# Mutating a nanobody against a mitomycin biosynthesis 6-O-methyltransferase

An arginine on a loop of the target, flanked in sequence by two leucines, sets a positive charge beside a hydrophobic patch. It belongs to a largely helical site, rich in charged side chains, on a mitomycin biosynthesis 6-O-methyltransferase from a termite gut metagenome. The binder is a nanobody (VHH) of 117 residues. All structures and binding outcomes described here come from computational prediction, and none has been measured.

The target sequence, which may cover only one domain of the protein, is: MKDELKNMFTEHWKYLTINAACKLDLFDALEIPMTAKELCEKLRLNERNLTTLLKALCSIDFLKYDDNTFSLNEKSALLTEKHPESLKYACMNWSDEHLTAWQNLDYSIKTGKSAFEYLYQGDFFSYLNKFPAKLDDYHKAMYEYARDDYQKLPDLIDFSIHKSIMDVGGGYGAAINAIKTKYPVIECYLFDFRDAFL

The starting nanobody is: QVQLVESGGGLVQPGGSLRLSCAASRSLYSIIVVGWYRQAPGKERESVASHSYSEGTDYADSVKGRFTISRDNAKNTVYLQMNSLKPEDTAVYYCTTYRPALDEESWGQGTQVTVSS

Folding the sequences together gives this model.
Amino acid sequence: MKDELKNMFTEHWKYLTINAACKLDLFDALEIPMTAKELCEKLRLNERNLTTLLKALCSIDFLKYDDNTFSLNEKSALLTEKHPESLKYACMNWSDEHLTAWQNLDYSIKTGKSAFEYLYQGDFFSYLNKFPAKLDDYHKAMYEYARDDYQKLPDLIDFSIHKSIMDVGGGYGAAINAIKTKYPVIECYLFDFRDAFL
Amino acid sequence: QVQLVESGGGLVQPGGSLRLSCAASRSLYSIIVVGWYRQAPGKERESVASHSYSEGTDYADSVKGRFTISRDNAKNTVYLQMNSLKPEDTAVYYCTTYRPALDEESWGQGTQVTVSS
């Protein structure tokens, strides 16, 4: 029981390790198995520092290590940009401002107020509007989530759904509302992530 | 594919200063190499400045001590501060990014800088 509890205290480090690898394009660099030296030269990183990250990723089963080379497994392959089922932006979406807001959950419980709004002087979407590149990354993350639900519901493949999404230009509000109107199950999934921060 | 939009160019007297800005369409993570190139009329495009967190900054000899590259990752913007401008600095200036993992290079459309006496 105490060992299980102690392990829980550090589970968030697994996400942070994976997220750092995404921000460094580490998984994208591993199209073929590579040594730590080859990777550090490709990514222009310090070999000792990179080796520390590589070992951490192996310890949480996000890389394979064999014959002095590192390679992707099924999980880390999903964190490459060119994978058709990529979740790279979905992964990175939960870092930075979101993570800082979560670290202030005690404020939200104590006051009944949003920690994000306290820290950043406005709601999440007002914040994103100030930073177009962050908004674009958020849209990519939402697309990755919606794409997976879209594939699990064959009804979503009809031309009227695809045309509606394309005509709106892929923005979060209009595209998501069209999907939620027709497929309420997707609505519950997409909003669960939001409600955790408000 | 990063879209890059330069601004801040214009006409300036010799000895003057300009600050170029480059807005990126995606987050500029620390691994991304940023840079500035320029092309004067009738000349080949040349590197002016580059920066990455792993390799630091590098400047062309002709601009060392006068130009400073910087970036603000929160705003996804790259800057080039150009001081003590000379007529030889007259060129179109291009912002660039490079992602080593993907061998991916992106270029802006450029902004004109004219230094005239």
């Amino acid at each position: 029981m105490k060992d299980e509890l102690k392990n829980m205290f550090t589970e968030h480090w697994k996400y942070l390790t994976i997220n750092a690898a995404c921000k460094l394009d580490l998984f994208d660099a591993l199209e073929i198995p590579m040594t730590a030296k080859e990777l550090c030269e490709k990514l222009r990183l310090n070999e000792r520092n990179l080796t520390t990250l590589l070992k951490a990723l192996c310890s949480i089963d996000f890389l394979k290590y064999d014959d002095n080379t590192f390679s992707l497994n099924e999980k880390s392959a999903l964190l490459t940009e060119k994978h058709p089922e990529s979740l790279k932006y979905a992964c990175m979406n939960w870092s930075d401002e979101h993570l800082t807001a979560w670290q202030n959950l005690d404020y939200s419980i104590k006051t009944g107020k949003s920690a994000f709004e306290y820290l950043y002087q406005g709601d999440f979407f007002s914040y994103l509007n100030k930073f177009p590149a962050k908004l674009d990354d958020y849209h990519k993350a939402m697309y990755e989530y919606a794409r997976d639900d879209y594939q699990k519901l064959p009804d979503l493949i009809d031309f009227s759904i695809h045309k509606s999404i394309m005509d709106v230009g892929g923005g979060y509000g209009a595209a998501i509302n069209a999907i939620k109107t027709k497929y309420p199950v997707i609505e519950c999934y997409l909003f669960d992530f939001r409600d955790a921060f408000l | 594919q990063v879209q890059l939009v330069e601004s801040g160019g214009g006409l300036v007297q010799p000895g003057g200063s300009l600050r170029l800005s480059c807005a990126a369409s995606r987050s500029l993570y620390s691994i991304i190499v940023v840079g500035w190139y320029r092309q004067a009329p009738g000349k080949e495009r040349e590197s002016v400045a580059s920066h990455s967190y792993s390799e630091g900054t590098d400047y062309a000899d002709s601009v060392k001590g006068r130009f400073t590259i910087s970036r603000d990752n929160a705003k996804n913007t790259v800057y080039l501060q150009m001081n003590s401008l000379k007529p030889e600095d007259t060129a179109v200036y291009y912002c660039t990014t490079y992602r080593p993992a993907l061998d991916e290079e992106s270029w802006g459309q450029g902004t004109q800088v004219t230094v005239s006496s």

Residues are numbered sequentially along each chain, without an antibody numbering scheme. In the starting model, the nanobody's CDR1 meets target E81 and Y89 through R26, D137 through S27, K23 and M92 through Y29, and L24, L43 and L45 through I31. The target's loop arginine, R44, is approached by S54 and E55 of CDR2 and by Y98 of CDR3. Also in CDR3, R99 forms salt bridges with target D25 and E81, while A101 and L102 lie against the region around target D28. Framework residue N76 touches target A133.

Each step makes one mutation in the incumbent, the best nanobody so far, and compares the result with it.

## Step 1: V33P

Replacing V33 of CDR1 with proline makes the modelled interface deteriorate. Valine only grazes target R44, and proline does the same, so the differences lie elsewhere. Binder Y29 leaves target M92, I31 leaves L43, and S54 loses its hydrogen bond to the R44 backbone. Binder K75 picks up target F131, but R26 moves close to the similarly charged K88.

Proline restricts the backbone and has no amide hydrogen to donate, so it may disturb the way the neighboring loops are presented. The starting design remains the incumbent.

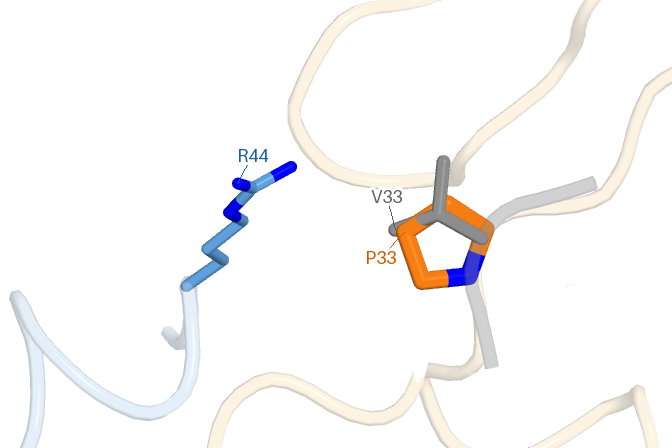
V33P beside target R44, with the old side chain in gray, the new one in orange and the target in blue. Throughout, dashed lines are the polar contacts of just the one model drawn; only those that persist from model to model count as bonds in the text.

## Step 2: I31L

With leucine in place of I31 in CDR1, the nanobody is expected to be a weaker binder. Isoleucine nestles among target L24, L43 and L45, whereas leucine keeps no consistent contact with the target. Binder E55 also stops lying against R44, and R26 approaches target K88. New contacts from binder S54 to L45 and from P100 to R44 apparently do not compensate.

The two residues are isomers, but isoleucine branches nearer the backbone. This hydrophobic patch therefore seems sensitive to shape, and I31 is retained.

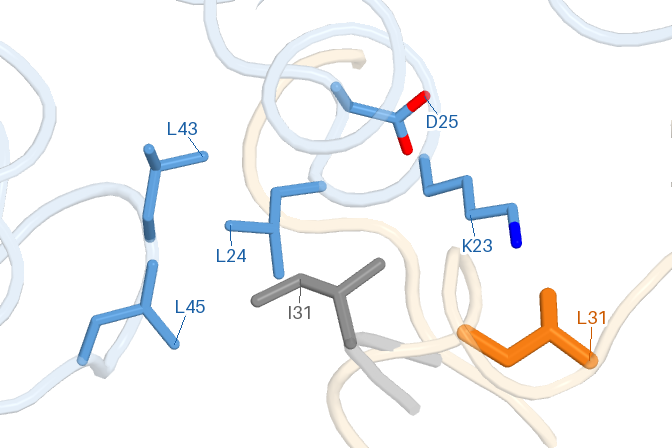
I31L with target K23, L24, D25, L43 and L45.

## Step 3: L102F

The modelled interface improves when L102 of CDR3 becomes phenylalanine. Leucine touches only target D28, while the ring keeps that contact and extends to D25, E81 and K82.

Although these target residues are charged, each has methylene groups against which a flat ring can rest. Phenylalanine probably gains by spanning a surface too wide for leucine. The L102F design becomes the incumbent.

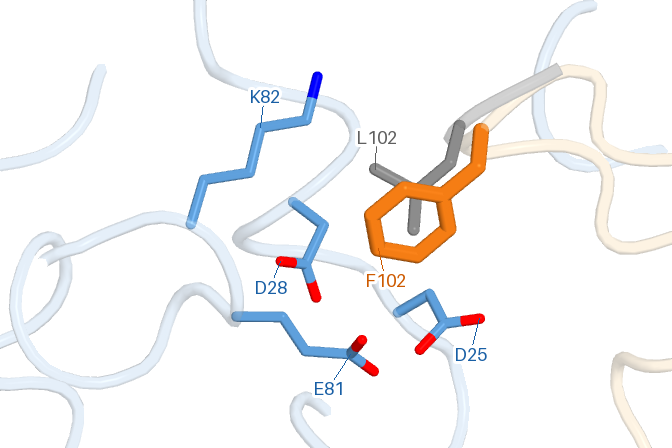
L102F with target D25, D28, E81 and K82.

## Step 4: Y29R

Arginine at position 29 of CDR1 yields what is predicted to be a weaker binder. In the incumbent, Y29 lies against target K23 and M92 and forms a hydrogen bond with D137. Arginine gives up these interactions for a salt bridge with D96, which brings its charge near target K23 and K134. The loss spreads to the binder's S27–D137 hydrogen bond, I31–L45 contact and E55–R44 salt bridge.

A new ion pair seems a poor exchange for a ring that supplies both packing and a polar anchor. Tyrosine stays.

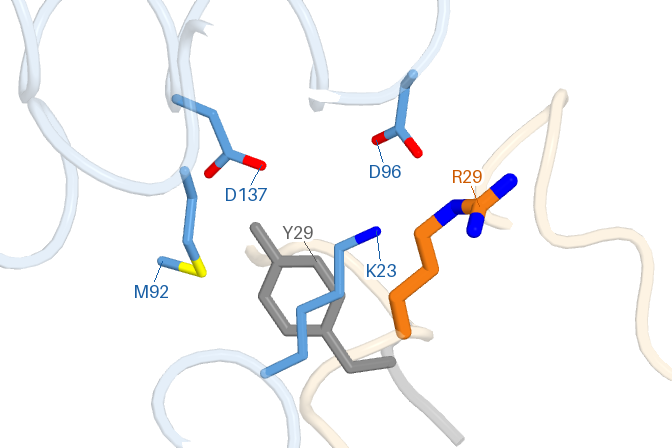
Y29R with target K23, M92, D96 and D137.

## Step 5: E105D

Shortening E105 of CDR3 to aspartate leaves the modelled interface essentially unchanged. Neither side chain makes a lasting contact with the target, and the negative charge is preserved, so the mutation has little to act on. The incumbent keeps glutamate.

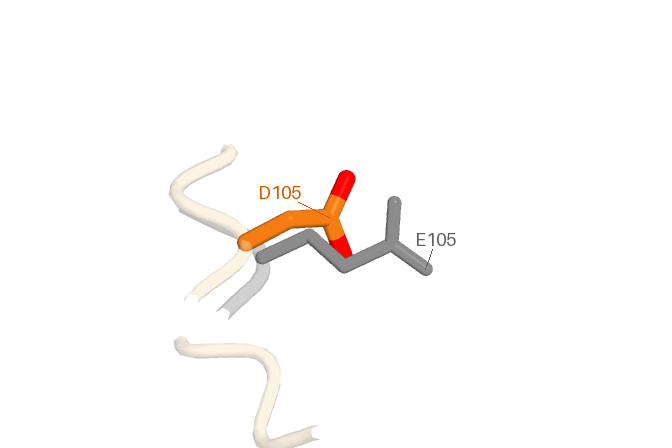
E105D, with no target residue close enough to be drawn.

## Step 6: R26L

The modelled interface deteriorates sharply when R26 of CDR1 is changed to leucine. Arginine forms a hydrogen bond with target Y89, and leucine can only rest against that residue.

Removing a long, charged hydrogen-bond donor from polar surroundings is a plausible cost, especially since R26 pairs with target E81 in the starting model. Even so, the local change in contacts does not fully explain so large a decline. R26 is kept.

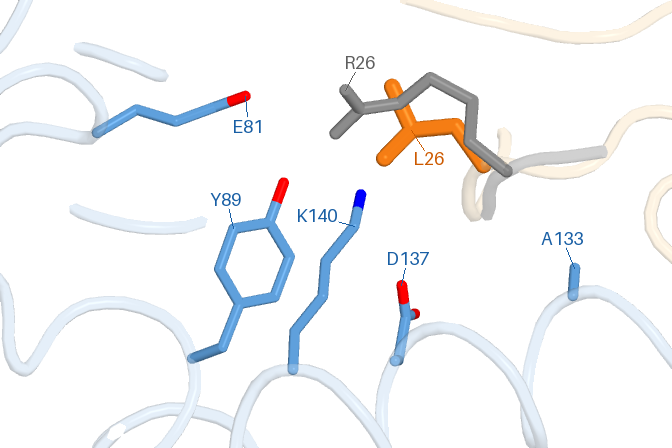
R26L with target E81, Y89, A133, D137 and K140.

## Step 7: V33I

Isoleucine at position 33 of CDR1 is expected to make a stronger binder. Where valine just brushes target R44, isoleucine settles against it.

The extra carbon probably closes a small gap beside the long arginine side chain. Unlike the proline of step 1, isoleucine also preserves valine's branching and its ordinary backbone. V33I joins L102F in the incumbent.

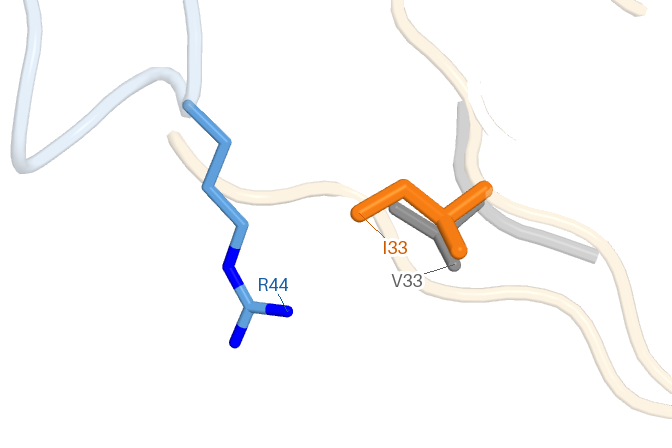
V33I beside target R44.

## Step 8: Y29L

Exchanging Y29 of CDR1 for leucine causes the modelled interface to deteriorate. Leucine still touches target K23, but it loses M92 and has no hydroxyl with which to bond to D137. Elsewhere, binder K75 gains a contact with target F131.

Hydrophobicity alone appears insufficient here, since the shorter side chain reproduces only part of what tyrosine does. The mutation is discarded.

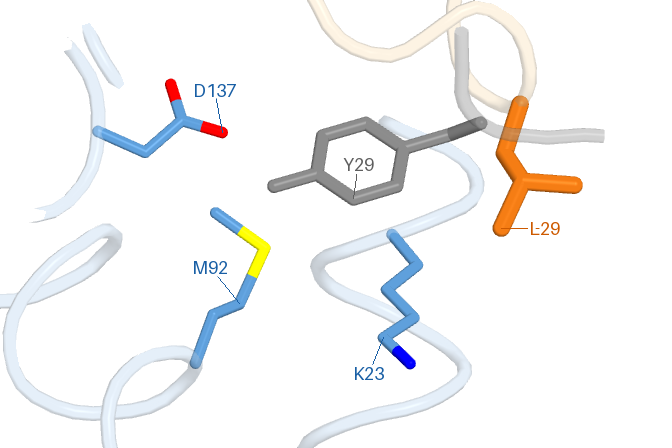
Y29L with target K23, M92 and D137.

## Step 9: E55S

When E55 of CDR2 is cut back to serine, the expected result is a weaker binder. Glutamate lies along target R44, whereas serine has no persistent partner. Binder F102 also loses its contact with target K82.

Glutamate offers both length and a charge complementary to arginine, and serine removes the two together, so their contributions cannot be separated. The incumbent retains E55.

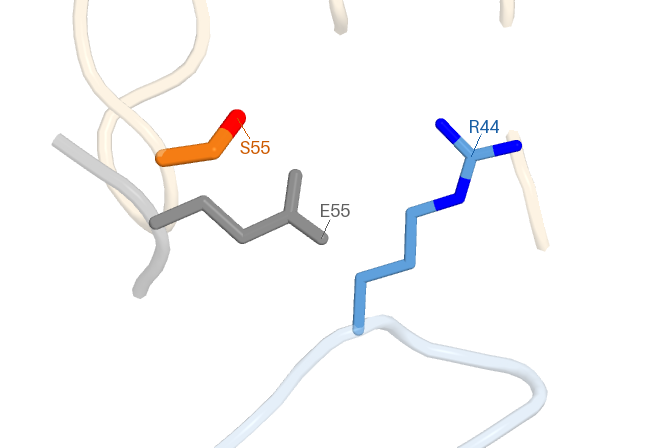
E55S beside target R44.

## Step 10: S27R

Changing S27 of CDR1 to arginine improves the modelled interface. Serine forms a hydrogen bond with target D137. Arginine instead lies against D137 and reaches D96 to form a salt bridge, although it comes near the positive charge of target K23.

The comparison with step 4 is instructive, because arginine pairs with D96 from either position. At position 29 it displaces tyrosine, while at position 27 it probably pays off by adding the ion pair with tyrosine still in place. The incumbent now carries S27R, V33I and L102F.

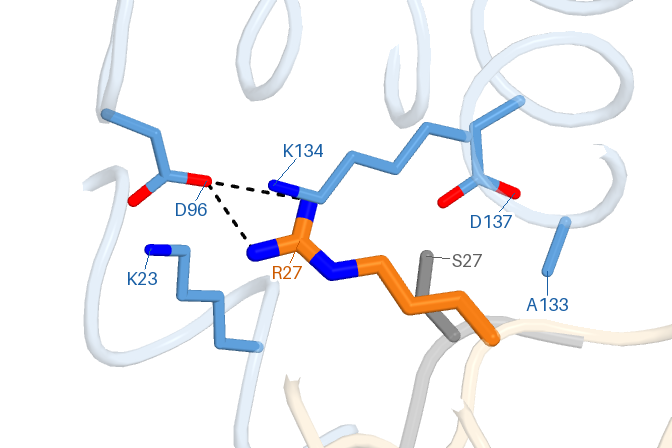
S27R with target K23, D96, A133, K134 and D137.

## Step 11: E105D

Tried in this newer background, E105D again has no appreciable effect on the modelled interface. Both acidic side chains remain out of regular contact with the target, so the mutations adopted since step 5 have not drawn this CDR3 position into the site. Glutamate is left in place.

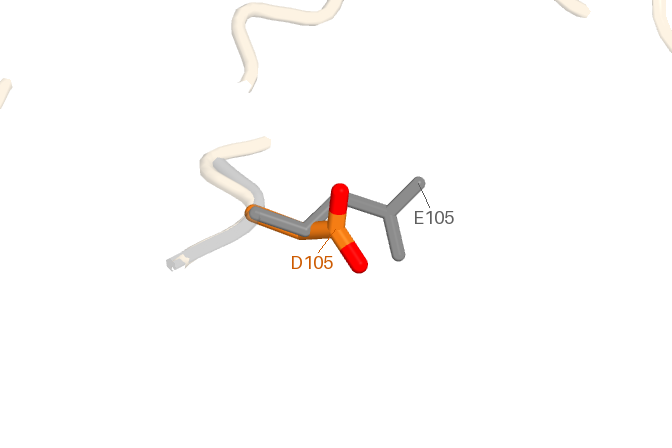
E105D, with no target residue near enough to appear.

## Step 12: Y53F

Phenylalanine in place of Y53 in CDR2 is expected to bind about as well as the incumbent. The mutation removes only a hydroxyl, and neither ring consistently engages the target. Although its neighbors S54 and E55 face target R44, this residue seems to contribute little directly, and the incumbent is unchanged.

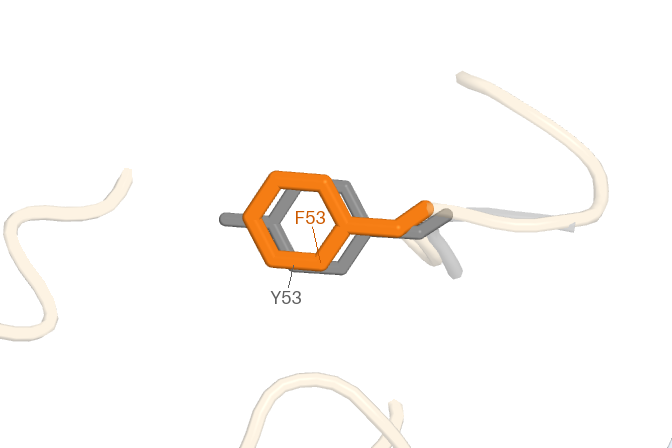
Y53F, with no target residue within drawing distance.

## Step 13: Y29M

Methionine at position 29 of CDR1 is predicted to give a weaker binder. Tyrosine now rests against target K23, M92 and D137 and keeps its hydrogen bond to D137. Methionine only skims K23 and M92. Binder R27 gains a salt bridge with D137, but this does not offset the loss.

Arginine, leucine and methionine all lack a rigid aromatic ring with a hydroxyl at its tip, which suggests that this combination suits the position. These substitutions do not reveal which feature matters more. Y29 is retained.

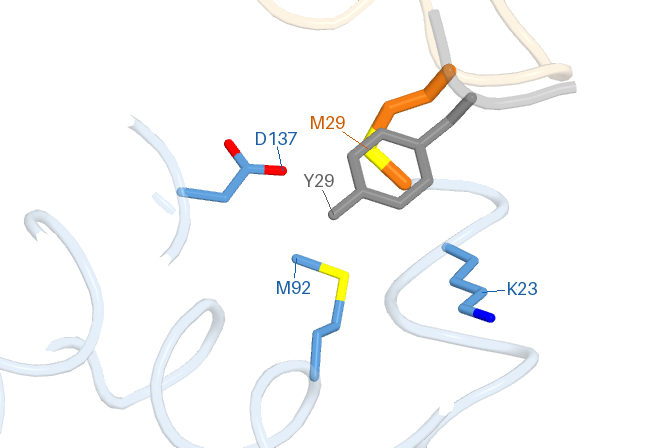
Y29M with target K23, M92 and D137.

## Step 14: R27K

The modelled interface holds level when R27 of CDR1 becomes lysine. The salt bridge with target D96 survives, as does the proximity to K23. Lysine no longer lies against D137, and it also approaches target K134.

Since the two residues perform alike, the useful feature is probably a positive charge on a side chain long enough to reach D96. With no gain from lysine, the incumbent keeps arginine.

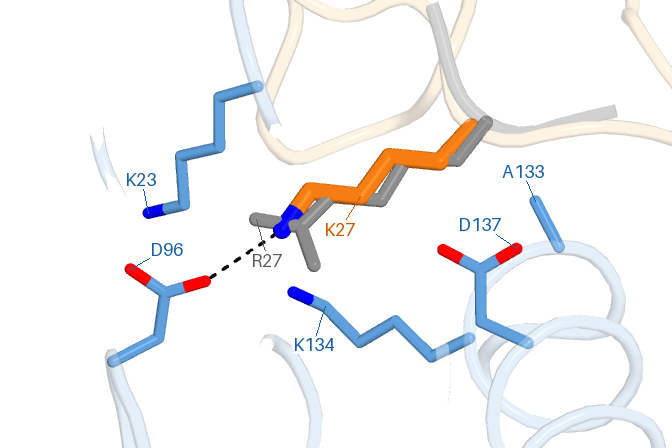
R27K with target K23, D96, A133, K134 and D137.

## Step 15: F102L

Returning F102 of CDR3 to leucine makes the modelled interface deteriorate. The contacts with target D25, E81 and K82 disappear, leaving only D28. This mirrors step 3 and indicates that the ring's broader coverage still matters with S27R and V33I present. Phenylalanine stays.

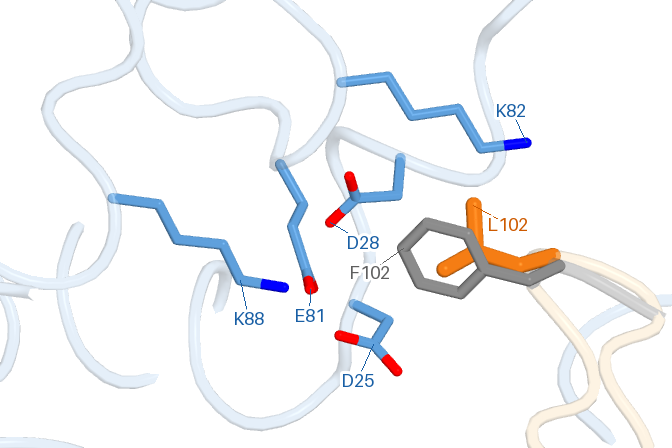
F102L with target D25, D28, E81, K82 and K88.

## Step 16: I31L

In the current background, I31L is expected to be a much weaker binder. This time leucine keeps the contacts that isoleucine makes with target L24 and L45. Binder R27 shifts away from target K23 and comes to rest against K134.

These contacts do not account for the size of the decline. Together with step 2, the result suggests that isoleucine's branching matters, perhaps for the closeness of the fit or for the conformation of CDR1. The mutation is not adopted.

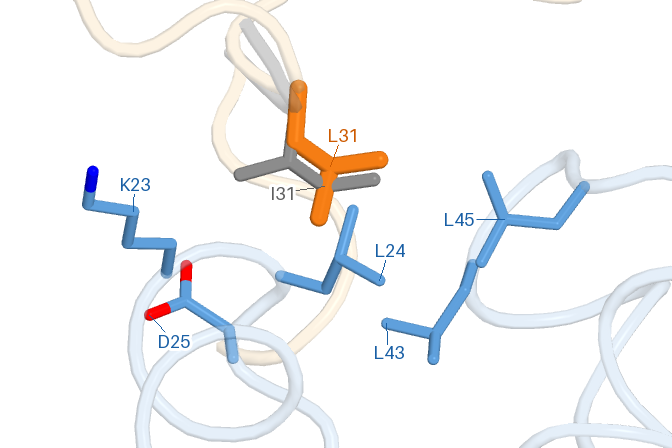
I31L with target K23, L24, D25, L43 and L45.

## The resulting design

The best design overall is the incumbent established at step 10, which combines S27R, V33I and L102F. It is expected to be a much stronger binder than the starting nanobody, and its interface is predicted with confidence.

Its sequence is: QVQLVESGGGLVQPGGSLRLSCAASRRLYSIIIVGWYRQAPGKERESVASHSYSEGTDYADSVKGRFTISRDNAKNTVYLQMNSLKPEDTAVYYCTTYRPAFDEESWGQGTQVTVSS

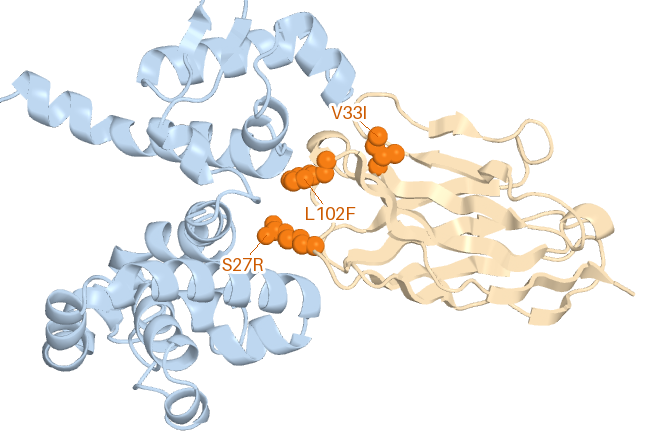
The whole final complex, with the target in pale blue, the nanobody in pale orange and the mutated side chains as orange spheres.

## What this target asks of a binder

In CDR1, the predictions favor a long, positive side chain at position 27 to reach target D96, with arginine and lysine serving about equally. They favor tyrosine at 29 to cover K23 and M92 and bond to D137, and isoleucine at 31 against L24 and L45. Arginine at 26 is strongly preferred to leucine, although the reason is uncertain: in the final model, its only notable neighbor is the similarly charged target K140.

Around target R44, the models prefer binder isoleucine at 33 and glutamate at 55, while S54 bonds to the target backbone. In CDR3, they favor phenylalanine at 102 to span target D25, D28, E81 and K82. Nearby, binder R99 forms salt bridges with D25 and E81, and P100 and A101 add packing, but these positions and S54 are untested.

The predictions argue against proline at binder position 33, serine at 55, arginine or aliphatic replacements at 29, and leucine at 26, 31 or 102. Conservative changes at 53 and 105 make little difference, whereas at position 31 even an isomer is predicted to weaken binding.